Shaping a minibinder for a PAZ domain-containing protein

The target is a PAZ domain-containing protein from Caenorhabditis brenneri, possibly just one domain of it: MEIVRLLDGLKDTYGPLNLTNKYILDVNRALEDLGELRIFHKADGRIETGRIQLSFFDSSRHLGRRHGRMEVLKWYMERGIHLRRPYDRLVYVEGPYRRVYAVEQILII

The starting design is a minibinder of 78 residues: MSVKELEAEIKALTKYINSGKLTETQEKQLIWVSINFEDVQDDVYPGMDGFLDSPSIVEEGKAKMKKLIEKAKAILAQ

Folding the sequences together gives this model.
Amino acid sequence: MEIVRLLDGLKDTYGPLNLTNKYILDVNRALEDLGELRIFHKADGRIETGRIQLSFFDSSRHLGRRHGRMEVLKWYMERGIHLRRPYDRLVYVEGPYRRVYAVEQILII
Amino acid sequence: MSVKELEAEIKALTKYINSGKLTETQEKQLIWVSINFEDVQDDVYPGMDGFLDSPSIVEEGKAKMKKLIEKAKAILAQ
């Protein structure tokens, strides 16, 4: 099955995704209508099903700064992954952990 | 009130953003509420490493979410 990068699918549908905060809200309403998607994580090969939402924040965001957690950018870097677009908005996958990922690292399957 | 219920409530209150039914000021204020609500959510969910915050941090986060919901209601009542 041909896997489509999430960023490319969104750009083809909605145009540039990184422009304004109010645009993110419109995209998120449309994403909610898609429901649960099967998602492949390039970083570790993990597959999950979930609803997705774009974040207002980028990978330089300090996840869990109140608990000593690392930034998303650093998390990928420690795994040998150097993000090509580190300042694009992140994506949440809804679930018990509501983890956040770089859009370029997610494939829809 | 659960985190999931708080999320549903803020979504209902902010659905009017970009509807054309709000003043420019109301729209800016509700977008600000939405951004801050996301920021607080990071305190009430486990991080990428799977660790939860302490119960006091989680409850403080829920209280902040409720306060943001109250602010959204006030904005819509203007």

The site on the target includes a helical stretch bearing Y23, L25, D26, R29 and E32, a loop bearing F56 and F57, a strand bearing Y92, and arginine-rich loops that supply R65, R66, R69, R98 and R99. The binder meets it mainly with its second helix, helped by its first helix and the loop between them. All structures here are modeled, and every effect on binding is a prediction drawn from them, not a measurement. Each design is built from, and compared with, the best so far, called the incumbent. Swaps always refer to the binder.

Q: What does D49S, in the second helix, do?

A: Predicted affinity falls sharply, and the model cannot place the binder reliably. The binder's D49 has no lasting contact with the target at this stage, so the contacts do not explain the loss. The starting design remains the incumbent.

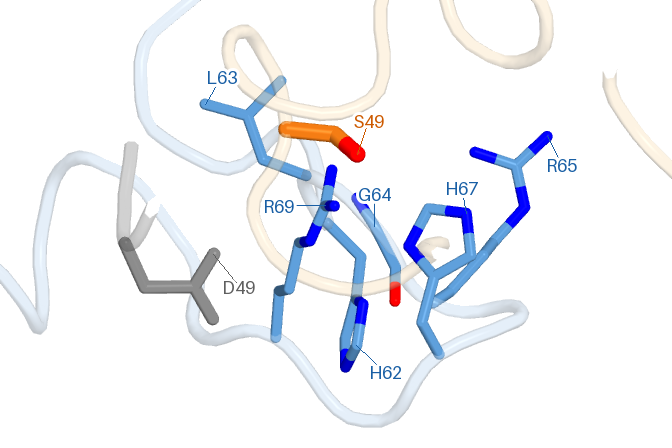
D49S laid onto the incumbent's pose near target H62, R65 and R69, with the old side chain gray, the new one orange and target residues blue. These views use one predicted model apiece and draw its polar contacts as dashes; the discussion ignores those that don't recur across predictions.

Q: How do I17V, P46A and F51E fare together?

A: The design is predicted to bind more tightly and becomes the incumbent. In the connecting loop, valine keeps isoleucine's contact with target L25, though a backbone hydrogen bond to target R29 goes. Alanine in the second helix gives up proline's contact with target Y97. At loop position 51, glutamate replaces an unengaged phenylalanine and forms a salt bridge with target R69. An acid plausibly suits this positive surface, but no swap can be credited separately.

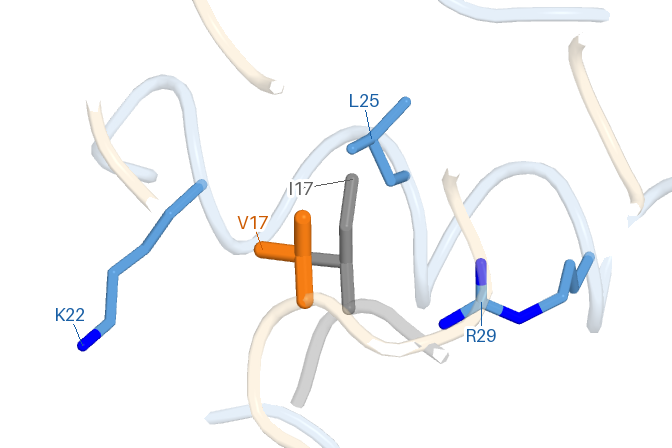
I17V beside target K22, L25 and R29.

Q: What about K11N, I31E and D39L?

A: Predicted affinity falls, and the swaps are dropped. In the first helix, asparagine surrenders lysine's salt bridge with target E32. In the second, glutamate trades isoleucine's packing on target K22 for a hydrogen bond to its backbone. Leucine at 39 reaches target F57 but cannot keep aspartate's salt bridge with target R61, which the binder's D42 also loses. The missing charge pairs may outweigh the new contacts.

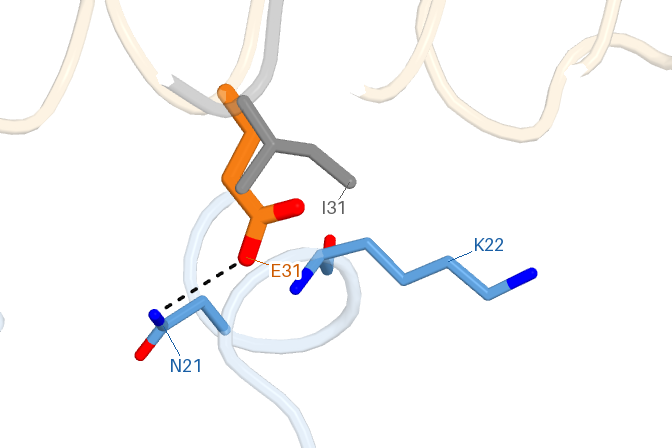
I31E with target N21 and K22.

Q: What follows from E38D, midway along the second helix?

A: It is predicted to destabilize the complex severely and is discarded. The binder's E38 lies against target S55, F56, F57 and Y92, hydrogen-bonds to S55, Y92 and the F56 backbone, and pairs with target R61. With aspartate, the binder adopts a different pose in which this residue only grazes target R5. The charge is the same, so the likely problem is reach: aspartate is one carbon shorter.

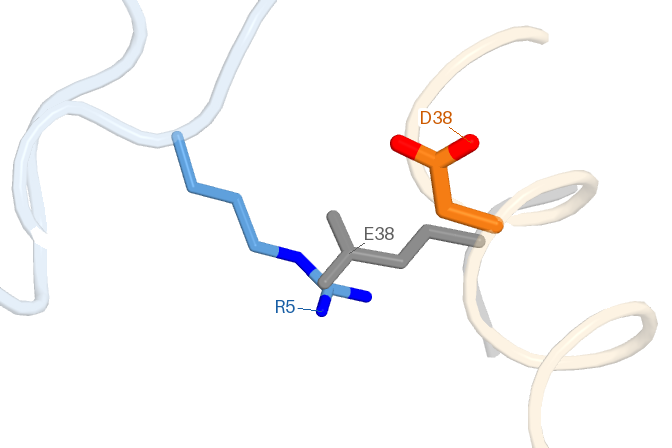
E38D near target R5, with the old binder laid onto the new pose.

Q: How does N18F, in the connecting loop, compare?

A: This design is predicted to bind more weakly, so the incumbent stays. The binder's N18 hydrogen-bonds to target D26 and the backbone of target K22, while resting against target Y23. Phenylalanine spreads across target K22, L25, D26 and R29 but makes no hydrogen bonds. The added packing apparently fails to replace the amide's polar fit.

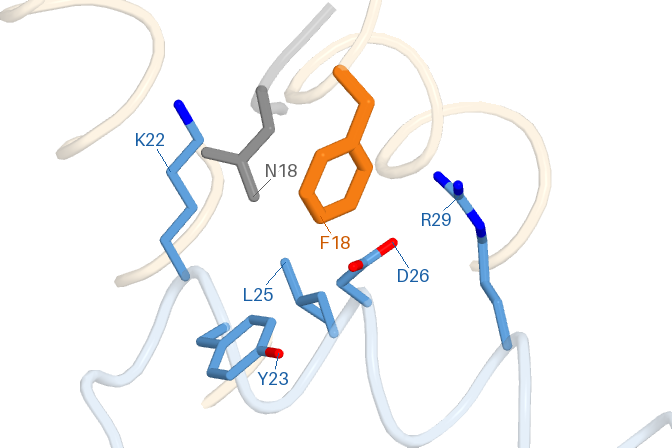
N18F among target K22, Y23, L25, D26 and R29.

Q: And S34Q, in the second helix?

A: Predicted affinity falls steeply, with no dependable pose, and the swap is set aside. The binder's small S34 sits against target F56. A long side chain with a polar tip may be hard to accommodate beside that hydrophobic ring, although without a pose this is conjecture.

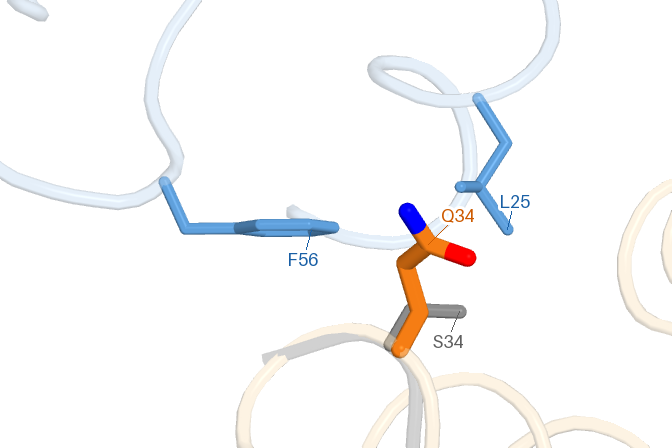
S34Q laid onto the incumbent's pose beside target L25 and F56.

Q: What comes of combining I35L, D49Q and E51L?

A: The combination is predicted to destabilize the complex greatly and is not kept. In the incumbent, I35 nestles against target F56 and F57, D49 now touches target Y97, and E51 pairs with target R69. The swaps reshape a hydrophobic contact and remove acids near a positive surface. No trustworthy pose emerges to show which matters.

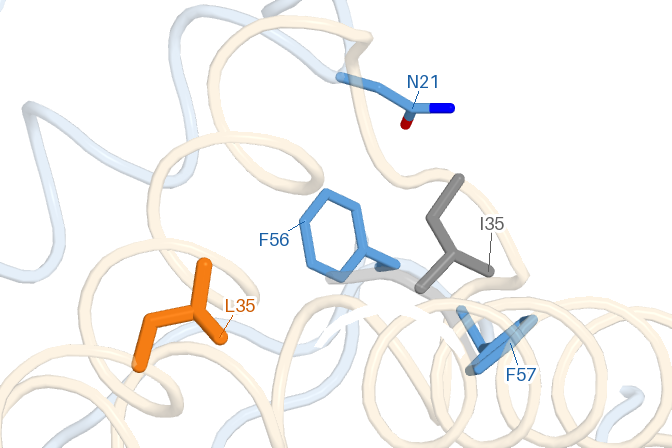
I35L laid onto the incumbent's pose near target N21, F56 and F57.

Q: What is the effect of D49E?

A: Predicted affinity rises, making this the new incumbent. Glutamate keeps aspartate's contact with target Y97 and adds a salt bridge to target R99, while the binder's Y45 also settles against that tyrosine. The extra carbon probably lets the side chain engage this target loop more fully.

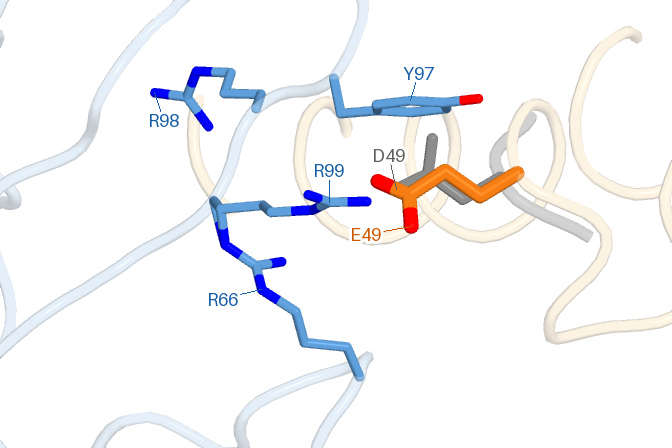
D49E with target R66, Y97, R98 and R99.

Q: Where do N18F, S34M and L52D lead?

A: Predicted affinity is essentially unchanged, and the incumbent holds. Phenylalanine again forfeits the hydrogen bonds at 18. Methionine at 34 touches target L25 and F56 as serine does, so length alone is no barrier there. Aspartate at loop position 52, like leucine, finds no steady partner, though the binder's D43 gains contact with target R65, and its A46 and E49 with target R66. Since N18F alone is unfavorable, the other swaps may be compensating.

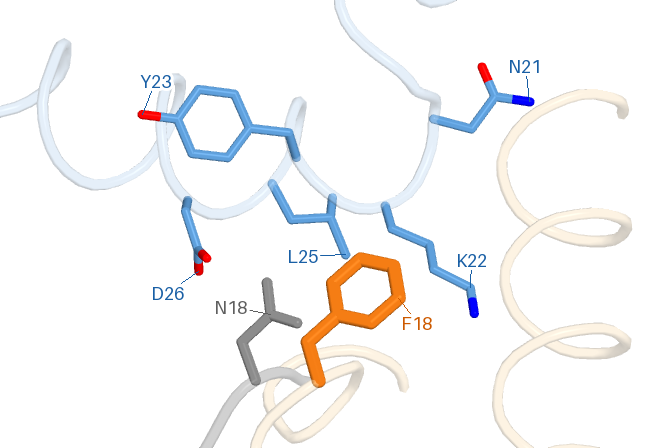
N18F near target N21, K22, Y23, L25 and D26.

Q: How does a design with V17A, N18M and D42Y do?

A: It is predicted to bind far more weakly and is left behind. Alanine only brushes target L25, where valine packs, and methionine loses the hydrogen bonds at 18. In the second helix, D42 hydrogen-bonds to target H62 and pairs with target R98; tyrosine instead leans on target R61 and L63. Any of these losses could contribute.

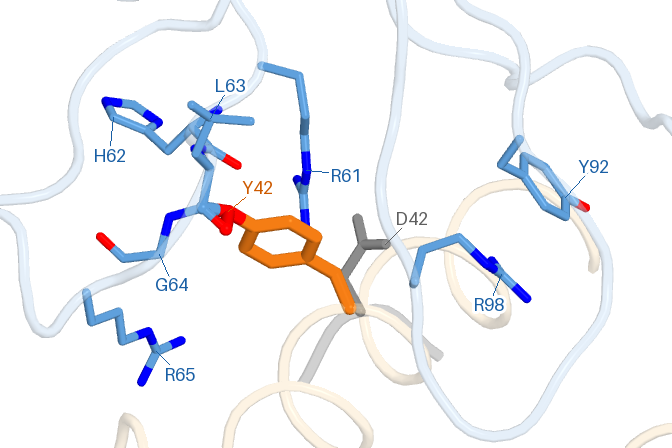
D42Y among target R61, H62, L63, Y92 and R98.

Q: What happens with T23S, D39E and L52D?

A: Together they are predicted to stabilize the complex, and all are carried forward. Neither threonine nor serine at loop position 23 holds a target contact. Glutamate at 39 lies against target F57, which aspartate scarcely reaches, and aspartate at 52 just skims target R69. Elsewhere, the binder's E49 gains a salt bridge with target R66 and its K11 packs against target E32, while its I35 leaves target N21. Longer reach and added negative charge may both help, but their shares are unknown.

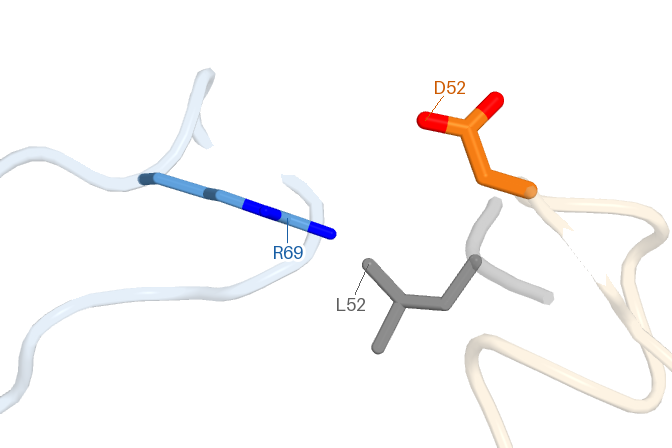
L52D near target R69.

Q: What does E38V do?

A: Predicted affinity falls drastically, no reliable pose is found, and the incumbent stands. Valine is hydrophobic, which might seem apt near target F56 and F57, but it is short and cannot make glutamate's hydrogen bonds to target S55, Y92 and the F56 backbone. This pocket seems to require both length and a polar tip.

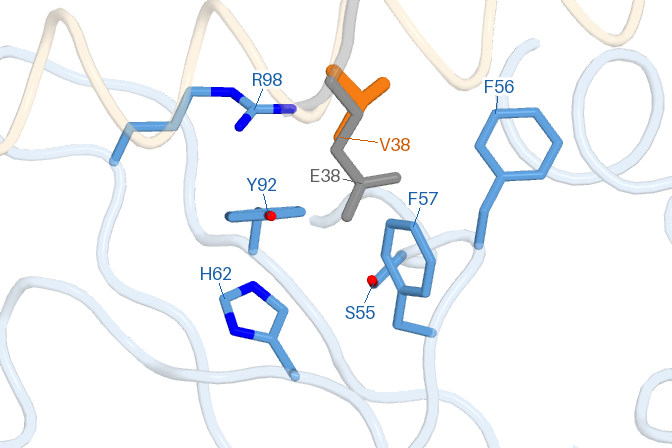
E38V laid onto the incumbent's pose among target S55, F56, F57 and Y92.

Q: What about F37W, E39D and Q41R, all in the second helix?

A: The design is predicted to bind much more weakly and goes no further. Neither aromatic residue at 37 steadily engages the target, and shortening 39 loses the contact with target F57. The binder's Q41 rests on target R98 and hydrogen-bonds to it, whereas arginine puts a positive charge beside that residue. Repulsion is a reasonable suspect, though it is not tested alone.

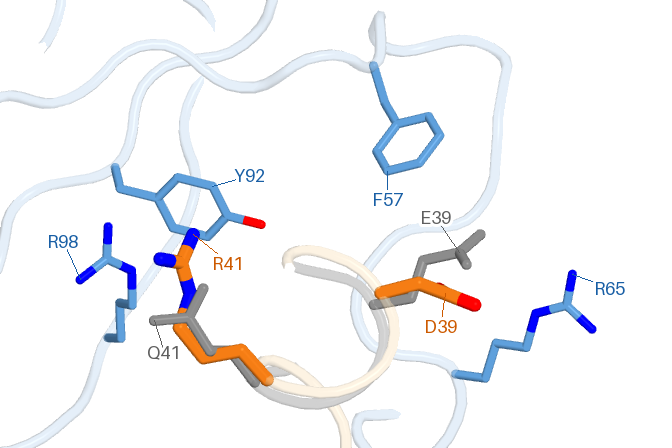
Q41R and E39D with target F57, R65, Y92 and R98.

Q: How do K11H, K15R and N18H compare with the incumbent?

A: Predicted affinity falls, and they are not adopted. Histidine at 11 loses the salt bridge with target E32. Arginine at 15, also in the first helix, packs against target R29, which lysine hardly meets. Histidine at 18 preserves the hydrogen bond to target D26 but loses the one to the target K22 backbone, along with the contact with target Y23. It appears to imitate asparagine only in part.

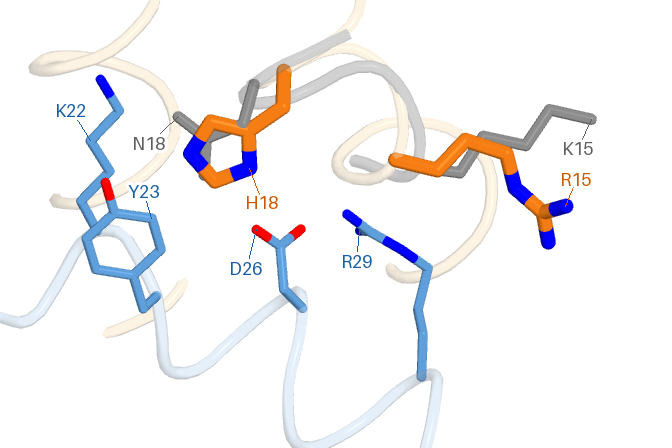
N18H and K15R with target K22, Y23, D26 and R29.

Q: What results from E7K, I31Q and D42Q?

A: These are predicted to destabilize the complex badly, leaving no credible pose, and are discarded. The binder's E7, in the first helix, is at the edge of contact with target R98, and its I31 rests on target K22. Its D42 pairs with target R98 and hydrogen-bonds to target H62 and Y92. Removing acids and adding a lysine near that arginine may spoil the charge match, although the change at 31 could also matter.

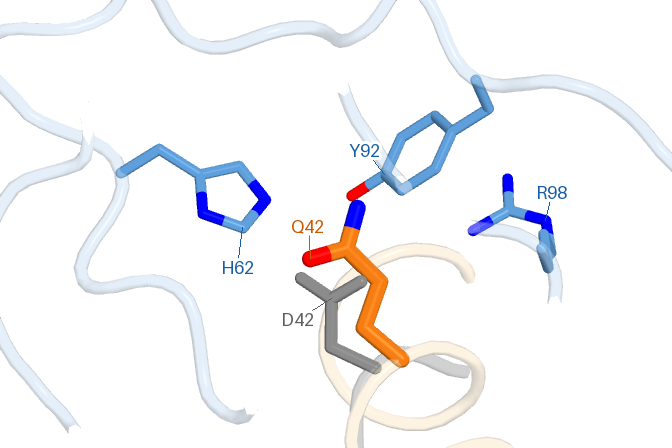
D42Q laid onto the incumbent's pose near target H62, Y92 and R98.

Q: And N18D on its own?

A: The binder is predicted to bind more weakly, so asparagine stays. Aspartate gains a salt bridge with target R29 but brings its negative charge close to target D26. Despite its similar shape, it lacks the amide's hydrogen-bond donor, and the bonds to target D26 and the K22 backbone disappear. That likely costs more than the salt bridge returns.

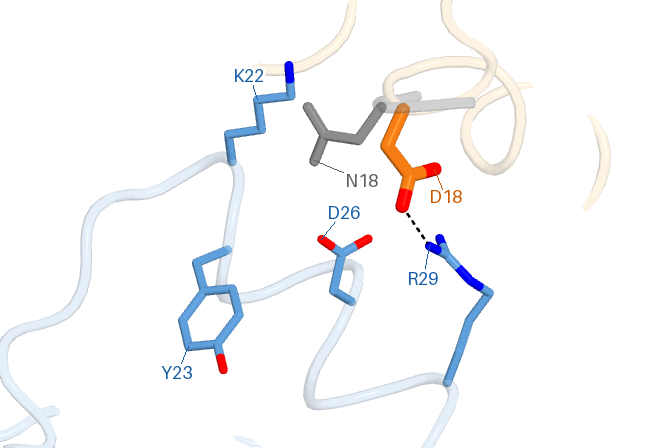
N18D among target K22, Y23, D26 and R29.

Q: What do E38Q, E39H and A46G do together?

A: Predicted affinity falls a long way, and the incumbent remains. Glutamine at 38 retains hydrogen bonds to target S55 and the F56 backbone and adds one to the target L54 backbone, but loses the bond to target Y92. Histidine still touches target F57. Glycine gives up alanine's contact with target R65, and salt bridges from the binder's D43 and E49 to target R65 and R66 vanish. Lost negative charge and glycine's tendency to loosen helices are both plausible causes.

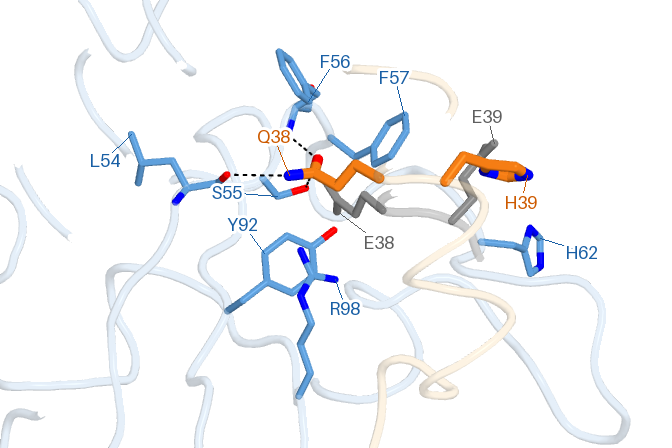
E38Q and E39H with target L54, S55, F56, F57 and Y92.

Q: What is the effect of E49Q?

A: Predicted affinity holds about level, and the incumbent keeps its glutamate. Glutamine loses the salt bridges with target R66 and R99, yet stays against target Y97 and hydrogen-bonds to the target P96 backbone. The binder's Y45 slips off that tyrosine. This suggests that length and a polar tip matter more at 49 than charge itself.

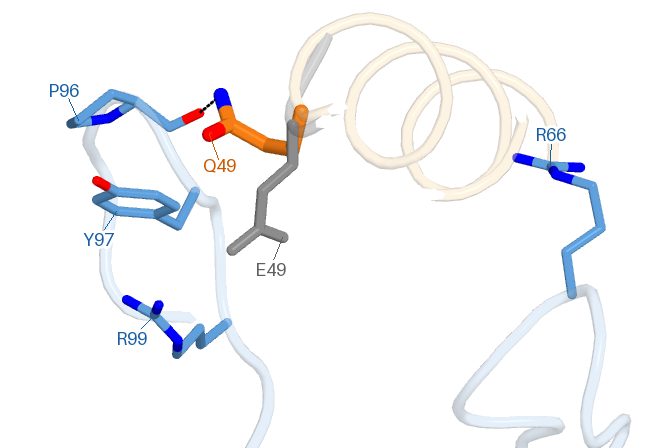
E49Q with target R66, P96, Y97 and R99.

Q: How do S34V, I35M and E51W fare?

A: The design is predicted to bind more weakly and is not retained. Valine keeps serine's contact with target F56 but not with target L25. Methionine keeps isoleucine's contacts with target F56 and F57 and adds target N21, while tryptophan lies on target R65 and R66, where glutamate makes only glancing contact. However, the binder's E38 loses its packing on target F56, so the new contacts may come at the expense of the central fit.

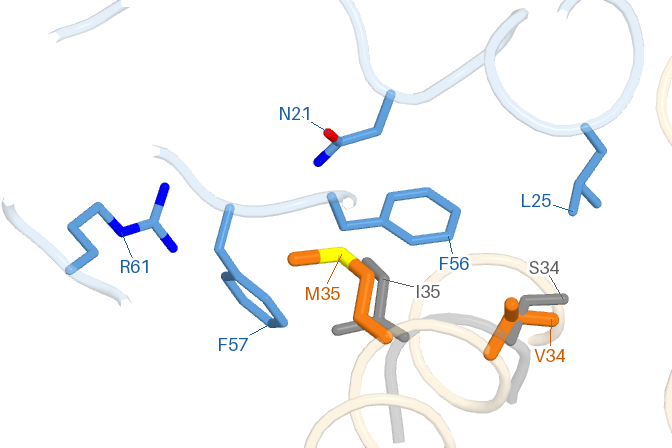
I35M and S34V with target N21, L25, F56 and F57.

The best design overall is the incumbent carrying I17V, T23S, D39E, P46A, D49E, F51E and L52D. It has a confidently modeled interface and is predicted to bind far more tightly than the start. Its sequence is: MSVKELEAEIKALTKYVNSGKLSETQEKQLIWVSINFEEVQDDVYAGMEGEDDSPSIVEEGKAKMKKLIEKAKAILAQ

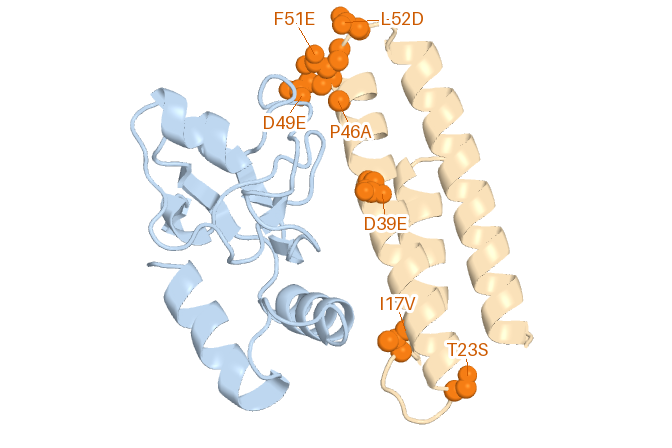
The whole final complex, with the target pale blue, the binder pale orange and the side chains that differ from the start as orange spheres.

What, then, does this target want? The predictions favor a binder anchored by glutamate at 38, long enough to hydrogen-bond to target S55, Y92 and the F56 backbone. They favor a neutral amide at 18, facing target K22 and D26, and a long polar side chain at 49, either glutamate or glutamine, against target Y97. Serine at 34 suits the surface of target L25 and F56, with methionine tolerated in one combination.

On the weaker evidence of combined swaps, they also favor hydrophobic packing from binder V17, I31 and I35, lysine at 11 for target E32, glutamate at 39 against target F57, and Q41 and D42 facing target R98, with acids around the arginine-rich loops. The changes to avoid, by these predictions, are shortening 38, placing serine at 49 or glutamine at 34, and trading the hydrogen bonds at 18 for bulk or charge. Added positive charge near target R98 also looks risky.